Our target is large ribosomal subunit protein uL23, from the Asgard group.

Here is the target sequence: MRDPNLIVLGPVVTEASLDAVDNENKLTFFVARDANKNTIKWAVETLYDVVVEKVNTLILPDGRKKAFVRLAPEYSAADVATQLGIF

And here is the starting minibinder: SRPENVKRVEELLDELIPLMKKHAAEPKFRNVLDFLQELKPVFEANRGSAKMVRIILRLLEKARVNVKKALQ

Predicted starting complex, target first:
């Protein structure tokens, strides 16, 4: 079993990602380049004890991978973004 | 309105950052501190955006509630 901390590398905190938290219930992360959408979904659900509805990814020009992670409606992306890291 | 929201964001950052530094030995509060420190330059770059300031304010008010609850 792969360590989810090696998959989810850190939050992306920008004007666009903050807007997505509020308007789309969506978190944005840098993720391991070799992680697929199912692995990212599992890692985010494991790290934050949430249900992920959808994952989209893109590769930046510098080779880094971003993941856009929409949470199920019963979870709040705003809460997770500000949530203390409790497992 | 917009000036009041900017002032409230400043107050929340001035309250929460030192508070989280005080408790940063604990990973959960350190994670909050890291988030606040990354949020601050986004706020400063977007002080003139009423929309962005309202989003940031909502996040900070939620953070304050969560932090206060966790410290009880």

All the structures and binding outcomes that follow are computer predictions, and none has been measured.

We begin with a candidate that makes three changes to the binder, K28I, N46D and K62R, and is predicted to weaken binding severely. In the starting design, K28 on the second helix rests against the target's L84 and I86, loop residue N46 meets its E15, and K62 on the third helix lies against its A78 and forms a salt bridge with its D79. After the changes, the binder cannot be placed reliably on the target. An aspartate beside E15 might be repelled, but we cannot single out any one change. The starting design remains the running best.

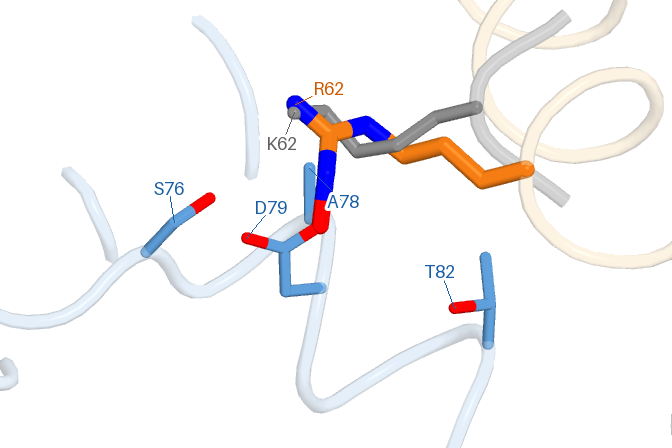
The binder's K62R change, with the old side chain in gray, the new one in orange, and target residues S76, A78, D79 and T82 in blue. Here and below, any dashes link polar atoms that lie close in one sampled model; the text counts only contacts that most of the models share.

Now take L59M, on the binder's third helix. Predicted affinity decreases. The leucine sits against the target's A78 and T82, whereas methionine keeps T82 and trades A78 for L18. Meanwhile, binder V42 loses touch with target L18, and binder K62 with target A78. The branched leucine may simply support the surrounding packing better than a longer, more flexible chain.

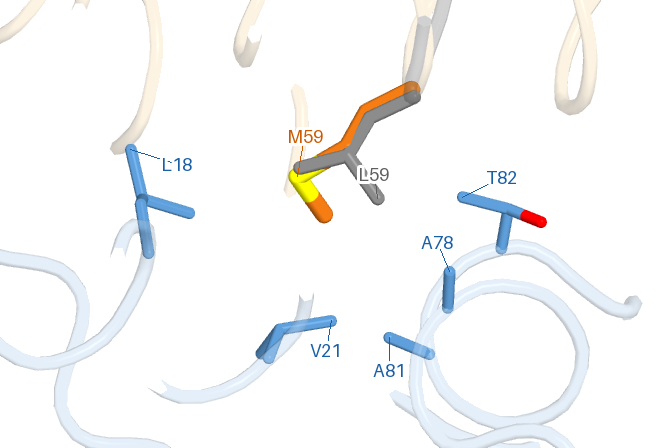
L59M on the binder, with target residues L18, V21, A78, A81 and T82.

One position earlier, R58M is predicted to strengthen binding greatly. The arginine forms a salt bridge with the target's D22, and methionine gives that up to lie against the target's A78. Yet D22 still has a partner, because binder R54 takes over the bridge. Binder F35 also gains contact with target F87, and binder N66 adds a hydrogen bond to the backbone of target T82. The likely benefit is extra nonpolar packing with the charge pairing preserved. This candidate becomes the running best.

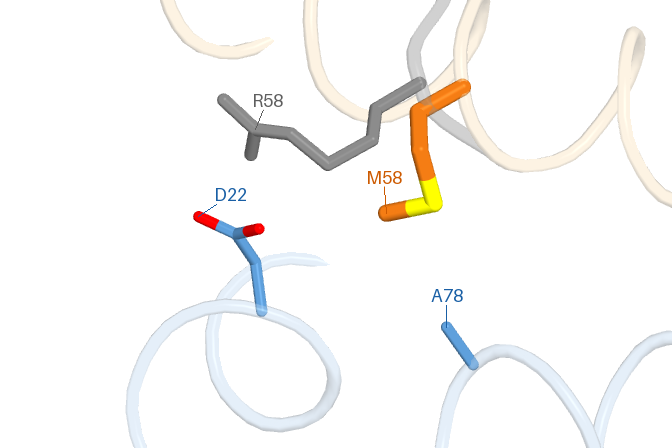
R58M on the binder, with target residues D22 and A78.

On that background we try F35Y, in the second helix, and the predicted effect is strongly negative. Both rings contact the target's V13 and F87, so the visible losses are among the neighbors. Binder N31 no longer rests on F87 or hydrogen bonds to its backbone, and binder V32 comes away from target L84. Tyrosine adds only a hydroxyl, which suggests that this nonpolar site is particular about size and polarity.

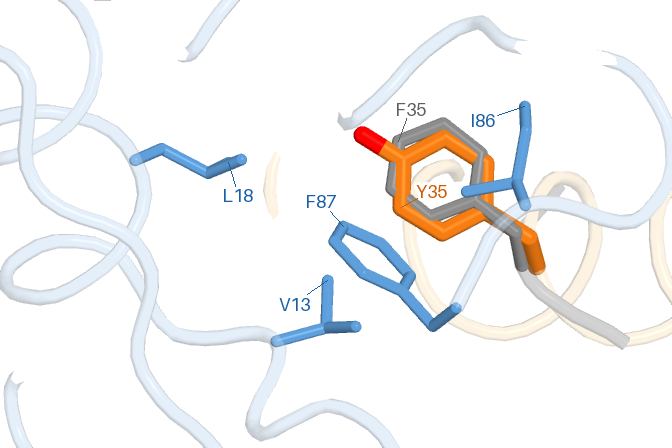
F35Y on the binder, with target residues V13, L18, I86 and F87.

A turn further along the same helix, E38G lowers predicted affinity. Glutamate is charged at its tip, but its carbon stem can cover a nonpolar neighbor, and here the side chain leans on the target's V13. Glycine hardly reaches that residue. The lost reach probably matters, and glycine may loosen the helix as well.

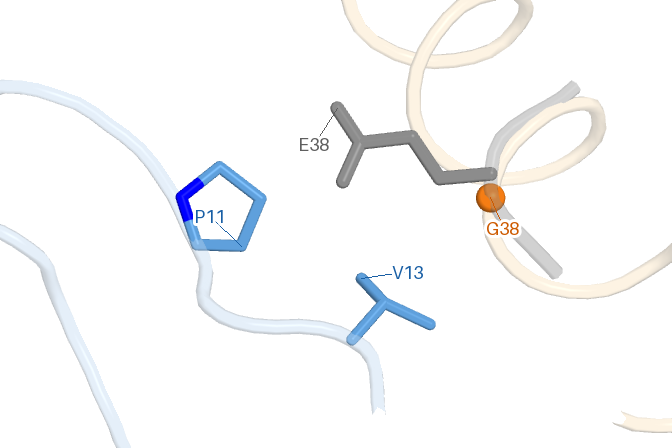
The binder's E38G change beside target residues P11 and V13.

What about N66G, toward the end of the third helix? It is predicted to weaken binding. The asparagine hydrogen bonds to both the side chain and the backbone of the target's T82, while glycine makes no lasting contact with the target. We can infer that this polar attachment helps hold the end of the helix in place, and N66 stays.

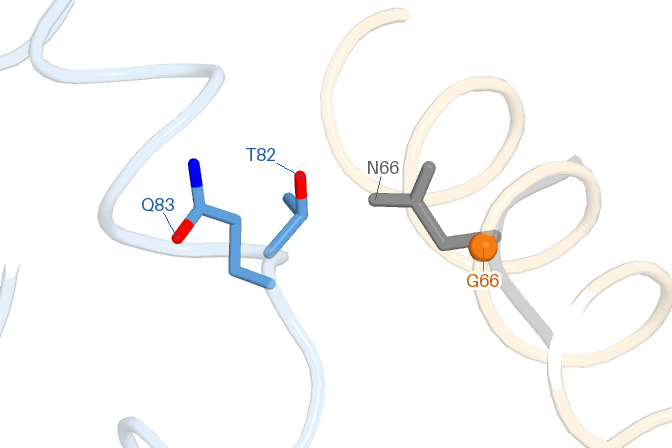
The binder's N66G change beside target residues T82 and Q83.

With P41V, in the second helix, predicted affinity increases. Neither proline nor valine keeps up any contact with the target, but next door, binder V42 now reaches target V13. Proline lacks the backbone hydrogen that a regular helix uses for bonding, so replacing it may let this stretch settle more comfortably against the target. P41V joins R58M in the running best.

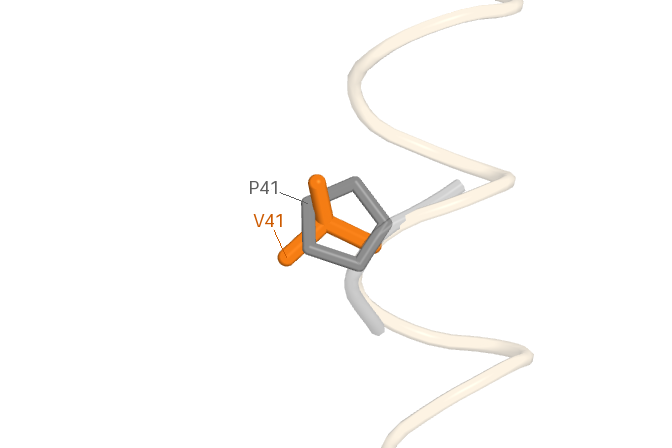
P41V on the binder, with no target residue close enough to draw.

Over on the first helix, H23R leaves predicted affinity about where it was. Neither histidine nor arginine engages the target from here. The contact between binder N46 and target E15 drops out, apparently at little cost, and the running best keeps its histidine.

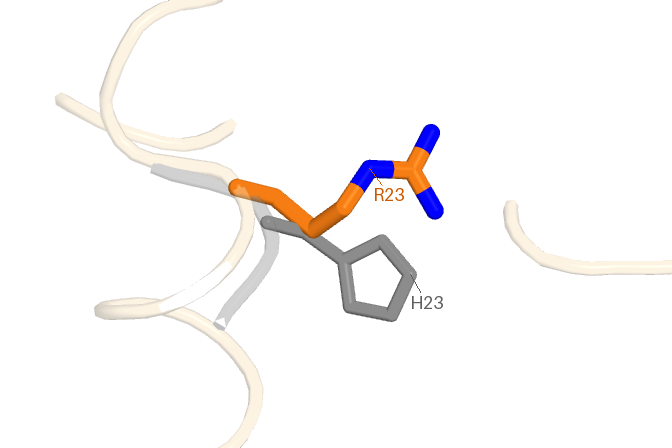
H23R on the binder, with no target residue near enough to appear.

The next candidate combines F35V, N46G and A63S, and predicted affinity falls sharply. On the second helix, valine still touches the target's F87 but misses its V13, and binder N31 stops resting against F87. In the loop, glycine gives up the contact with target E15. On the third helix, serine only grazes target T82, as alanine does. Losing the aromatic ring is a plausible cause, though these changes are not separated here.

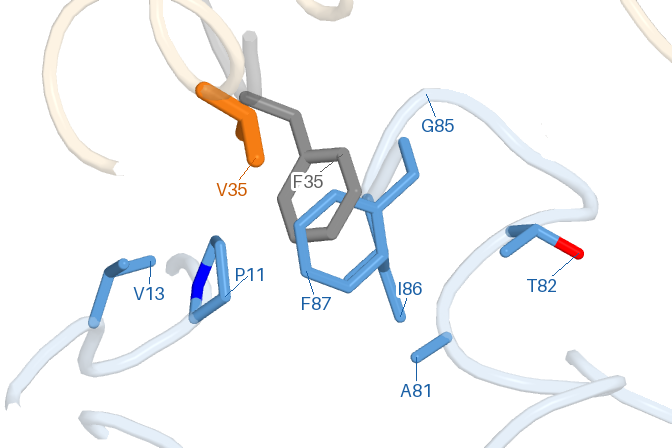
F35V on the binder, with target residues P11, V13, A81, T82, G85, I86 and F87.

G48K, in the loop between the second and third helices, has essentially no predicted effect on binding. Glycine has no stable partner on the target, and lysine finds none despite its length and charge. The position seems to tolerate a larger side chain without profiting from it, so the change is not carried forward.

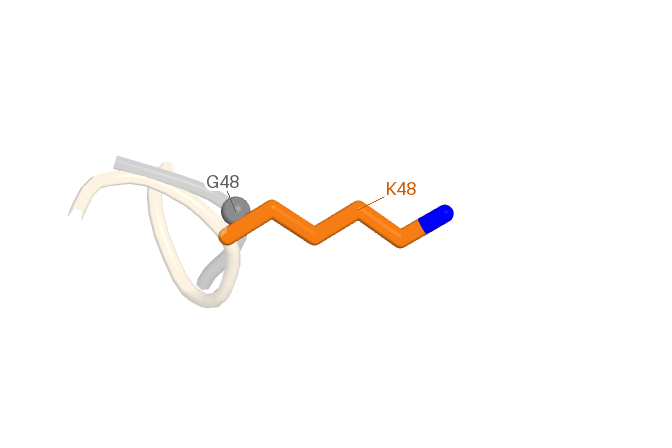
The binder's G48K change, with no target residue within drawing range.

Now consider K28R, L39F and I55Y together. This candidate is predicted to bind far more weakly. In the running best, K28 and L39 lie on the second helix, the first just brushing the target's G85 and the second resting on its L18. From the third helix, I55 meets the target's L18 and D22. With the changes, no dependable bound arrangement emerges, so we have no new contacts to read. Larger aromatic side chains could crowd the space around L18, but that remains a guess.

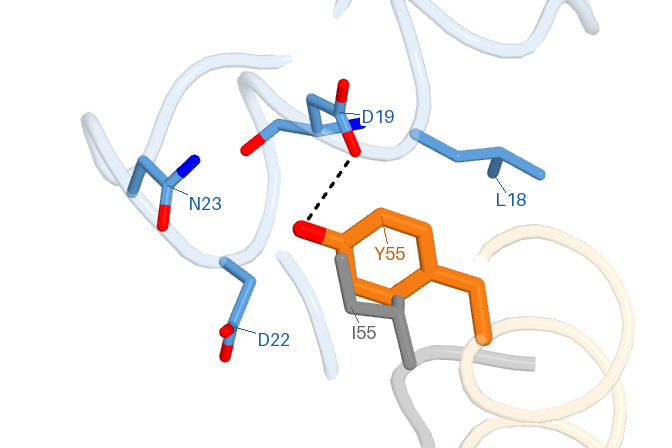
I55Y on the binder, with target residues L18, D19, D22 and N23.

We return to binder position 35 with F35M alone, and see a large decrease in predicted affinity. Where phenylalanine lies against the target's V13 and F87, methionine leaves both and only skims its A81. Being hydrophobic is apparently not enough. Taken with the tyrosine and valine candidates, this suggests that the site prefers the flat, unsubstituted ring of phenylalanine.

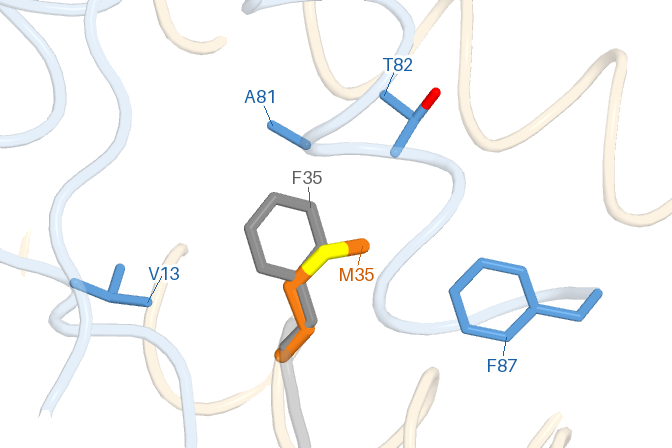
F35M on the binder, with target residues V13, A81, T82 and F87.

For M52I, early in the third helix, the predicted effect is negative. Methionine spans the target's E15 and L18, while isoleucine keeps only E15. Isoleucine is shorter and branches close to the backbone, so it probably cannot extend to L18, a nonpolar residue around which several binder side chains gather.

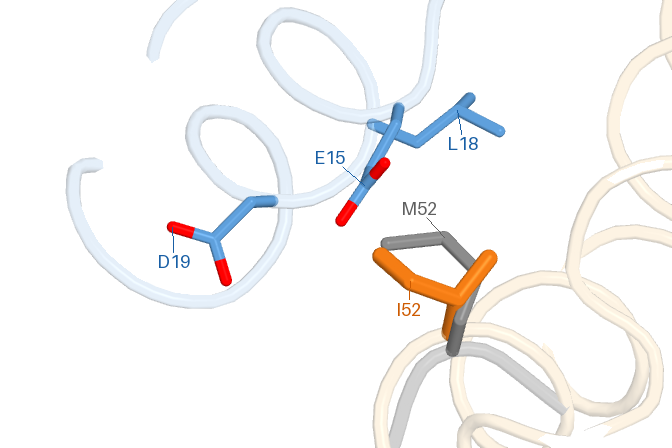
The binder's M52I change beside target residues E15, L18 and D19.

Back on the second helix, E38V is predicted to weaken binding. You might expect valine to suit the target's V13, and it does keep the contact that glutamate makes there. However, binder V42 loses its own contact with V13. Since glycine also falls short, position 38 may need a longer side chain, or one more at home in a helix.

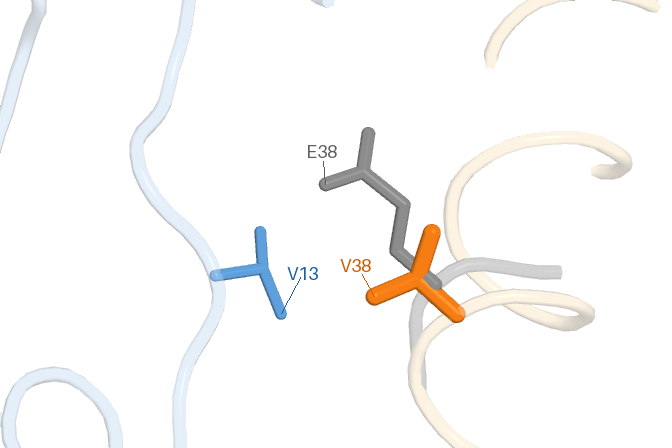
The binder's E38V change beside target residue V13.

Next comes A24E, in the loop after the first helix, and predicted binding is essentially unchanged. Neither the alanine nor the glutamate is in steady contact with the target, so the new charge presumably just meets solvent. The running best stays as it is.

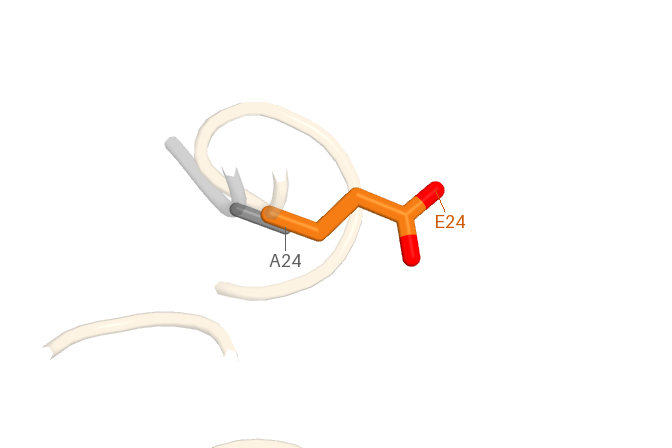
A24E on the binder, with no target residue close enough to show.

When we make N66P on the third helix, predicted affinity decreases. In the running best, the asparagine hydrogen bonds to the target's T82 and also lies against its L84. Proline exchanges all this for contact with the target's I86. Around it, binder V32 shifts from L84 to I86, binder A63 settles against T82, and binder N31 loses its packing with target F87. The new contacts do not seem to repay the losses, and proline may also distort the helix.

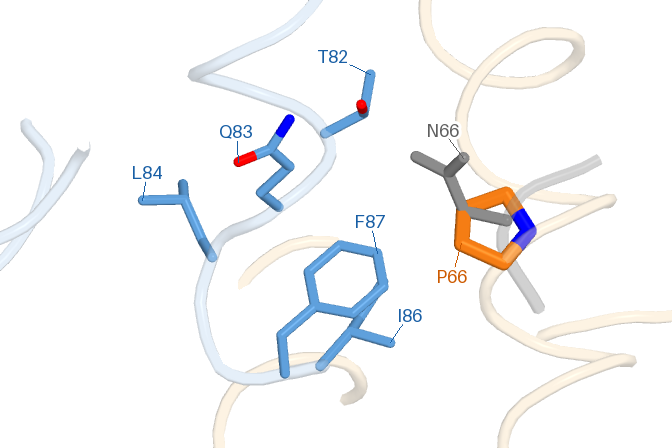
N66P on the binder, with target residues T82, Q83, L84, I86 and F87.

Another candidate combines D34N, R47K and A63I, and the predicted effect on binding is positive. Position 34 in the second helix and position 47 in the loop have no lasting target contact before or after. On the third helix, alanine only grazes the target's T82, whereas isoleucine sits properly against it. Binder N66 loses its hydrogen bond to the T82 side chain but keeps the one to the backbone. Better filling of the space beside T82 is an appealing explanation, although the other two changes could contribute. All three enter the running best.

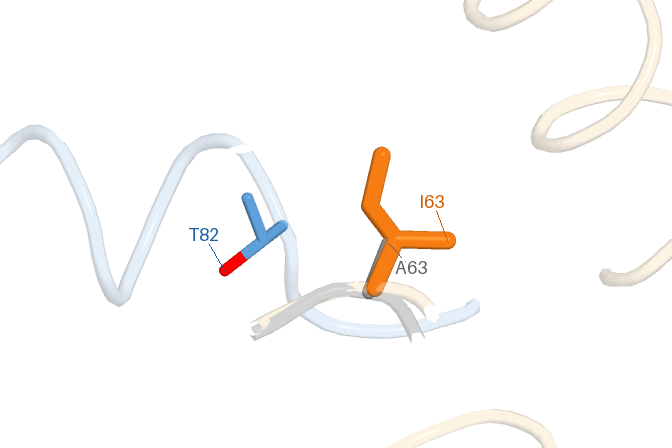
The binder's A63I change beside target residue T82.

With L13F, A45K and S49K added, predicted affinity holds about level. Position 13 in the first helix and position 45 in the second remain out of regular contact with the target. In the loop, where serine has no partner, K49 forms a salt bridge with target E15, and binder K51 gains a hydrogen bond to target N23. These additions bring no evident advantage, perhaps because such polar groups are already well satisfied by water. The changes are not kept.

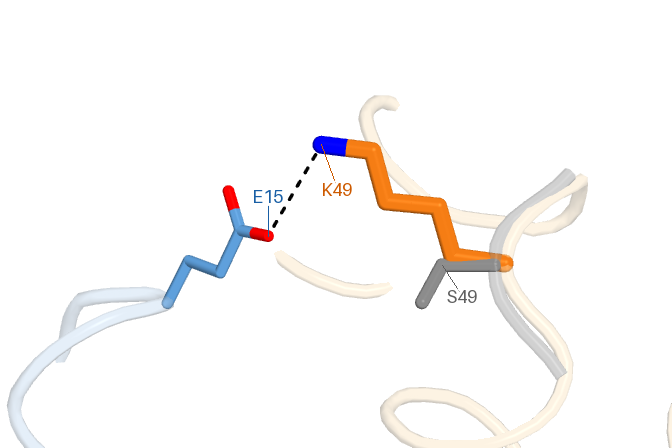
The binder's S49K change beside target residue E15.

That leaves us with an overall best design carrying D34N, P41V, R47K, R58M and A63I. It is predicted to bind far more strongly than the starting design, and its interface is modelled with confidence.

Here is its sequence: SRPENVKRVEELLDELIPLMKKHAAEPKFRNVLNFLQELKVVFEANKGSAKMVRIILMLLEKIRVNVKKALQ

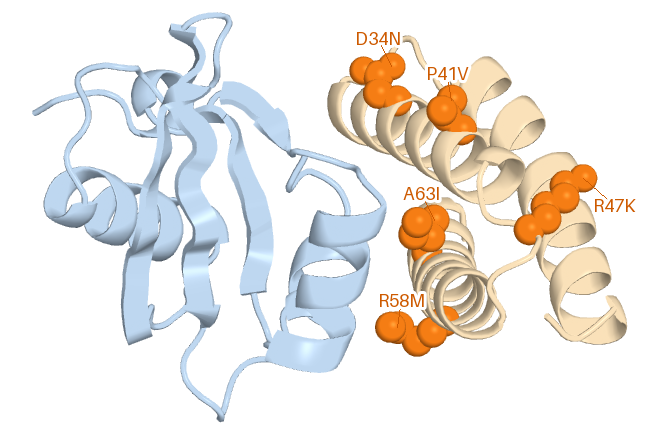
The whole final complex, with the target in pale blue, the binder in pale orange, and side chains that differ from the start as orange spheres.

So what does this target want from a binder? The predictions favor a closely fitted, largely nonpolar face on the second and third helices. Binder L39, V42, M52, I55 and I56 gather around the target's L18, with the long methionine preferred over isoleucine at 52. Binder F35, E38 and V42 cover the target's V13, and phenylalanine at 35 is much preferred to every alternative tried. Against the target's A78 and T82, the favored set is methionine at 58, leucine at 59 and, less certainly, isoleucine at 63. Binder K28 and V32 complete the face at the target's L84.

Around that face, the favored design has lysines at 51 and 62 paired with the target's D19 and D79, and asparagines at 31 and 66 hydrogen bonded to the target's backbone at F87 and T82. The predictions argue against glycine or valine at 38, against glycine or proline at 66, and for valine over proline at 41. They also suggest caution with added bulk around the target's L18. And they give little reason to pursue salt bridges for their own sake, since on this surface well-fitted packing appears to count for more.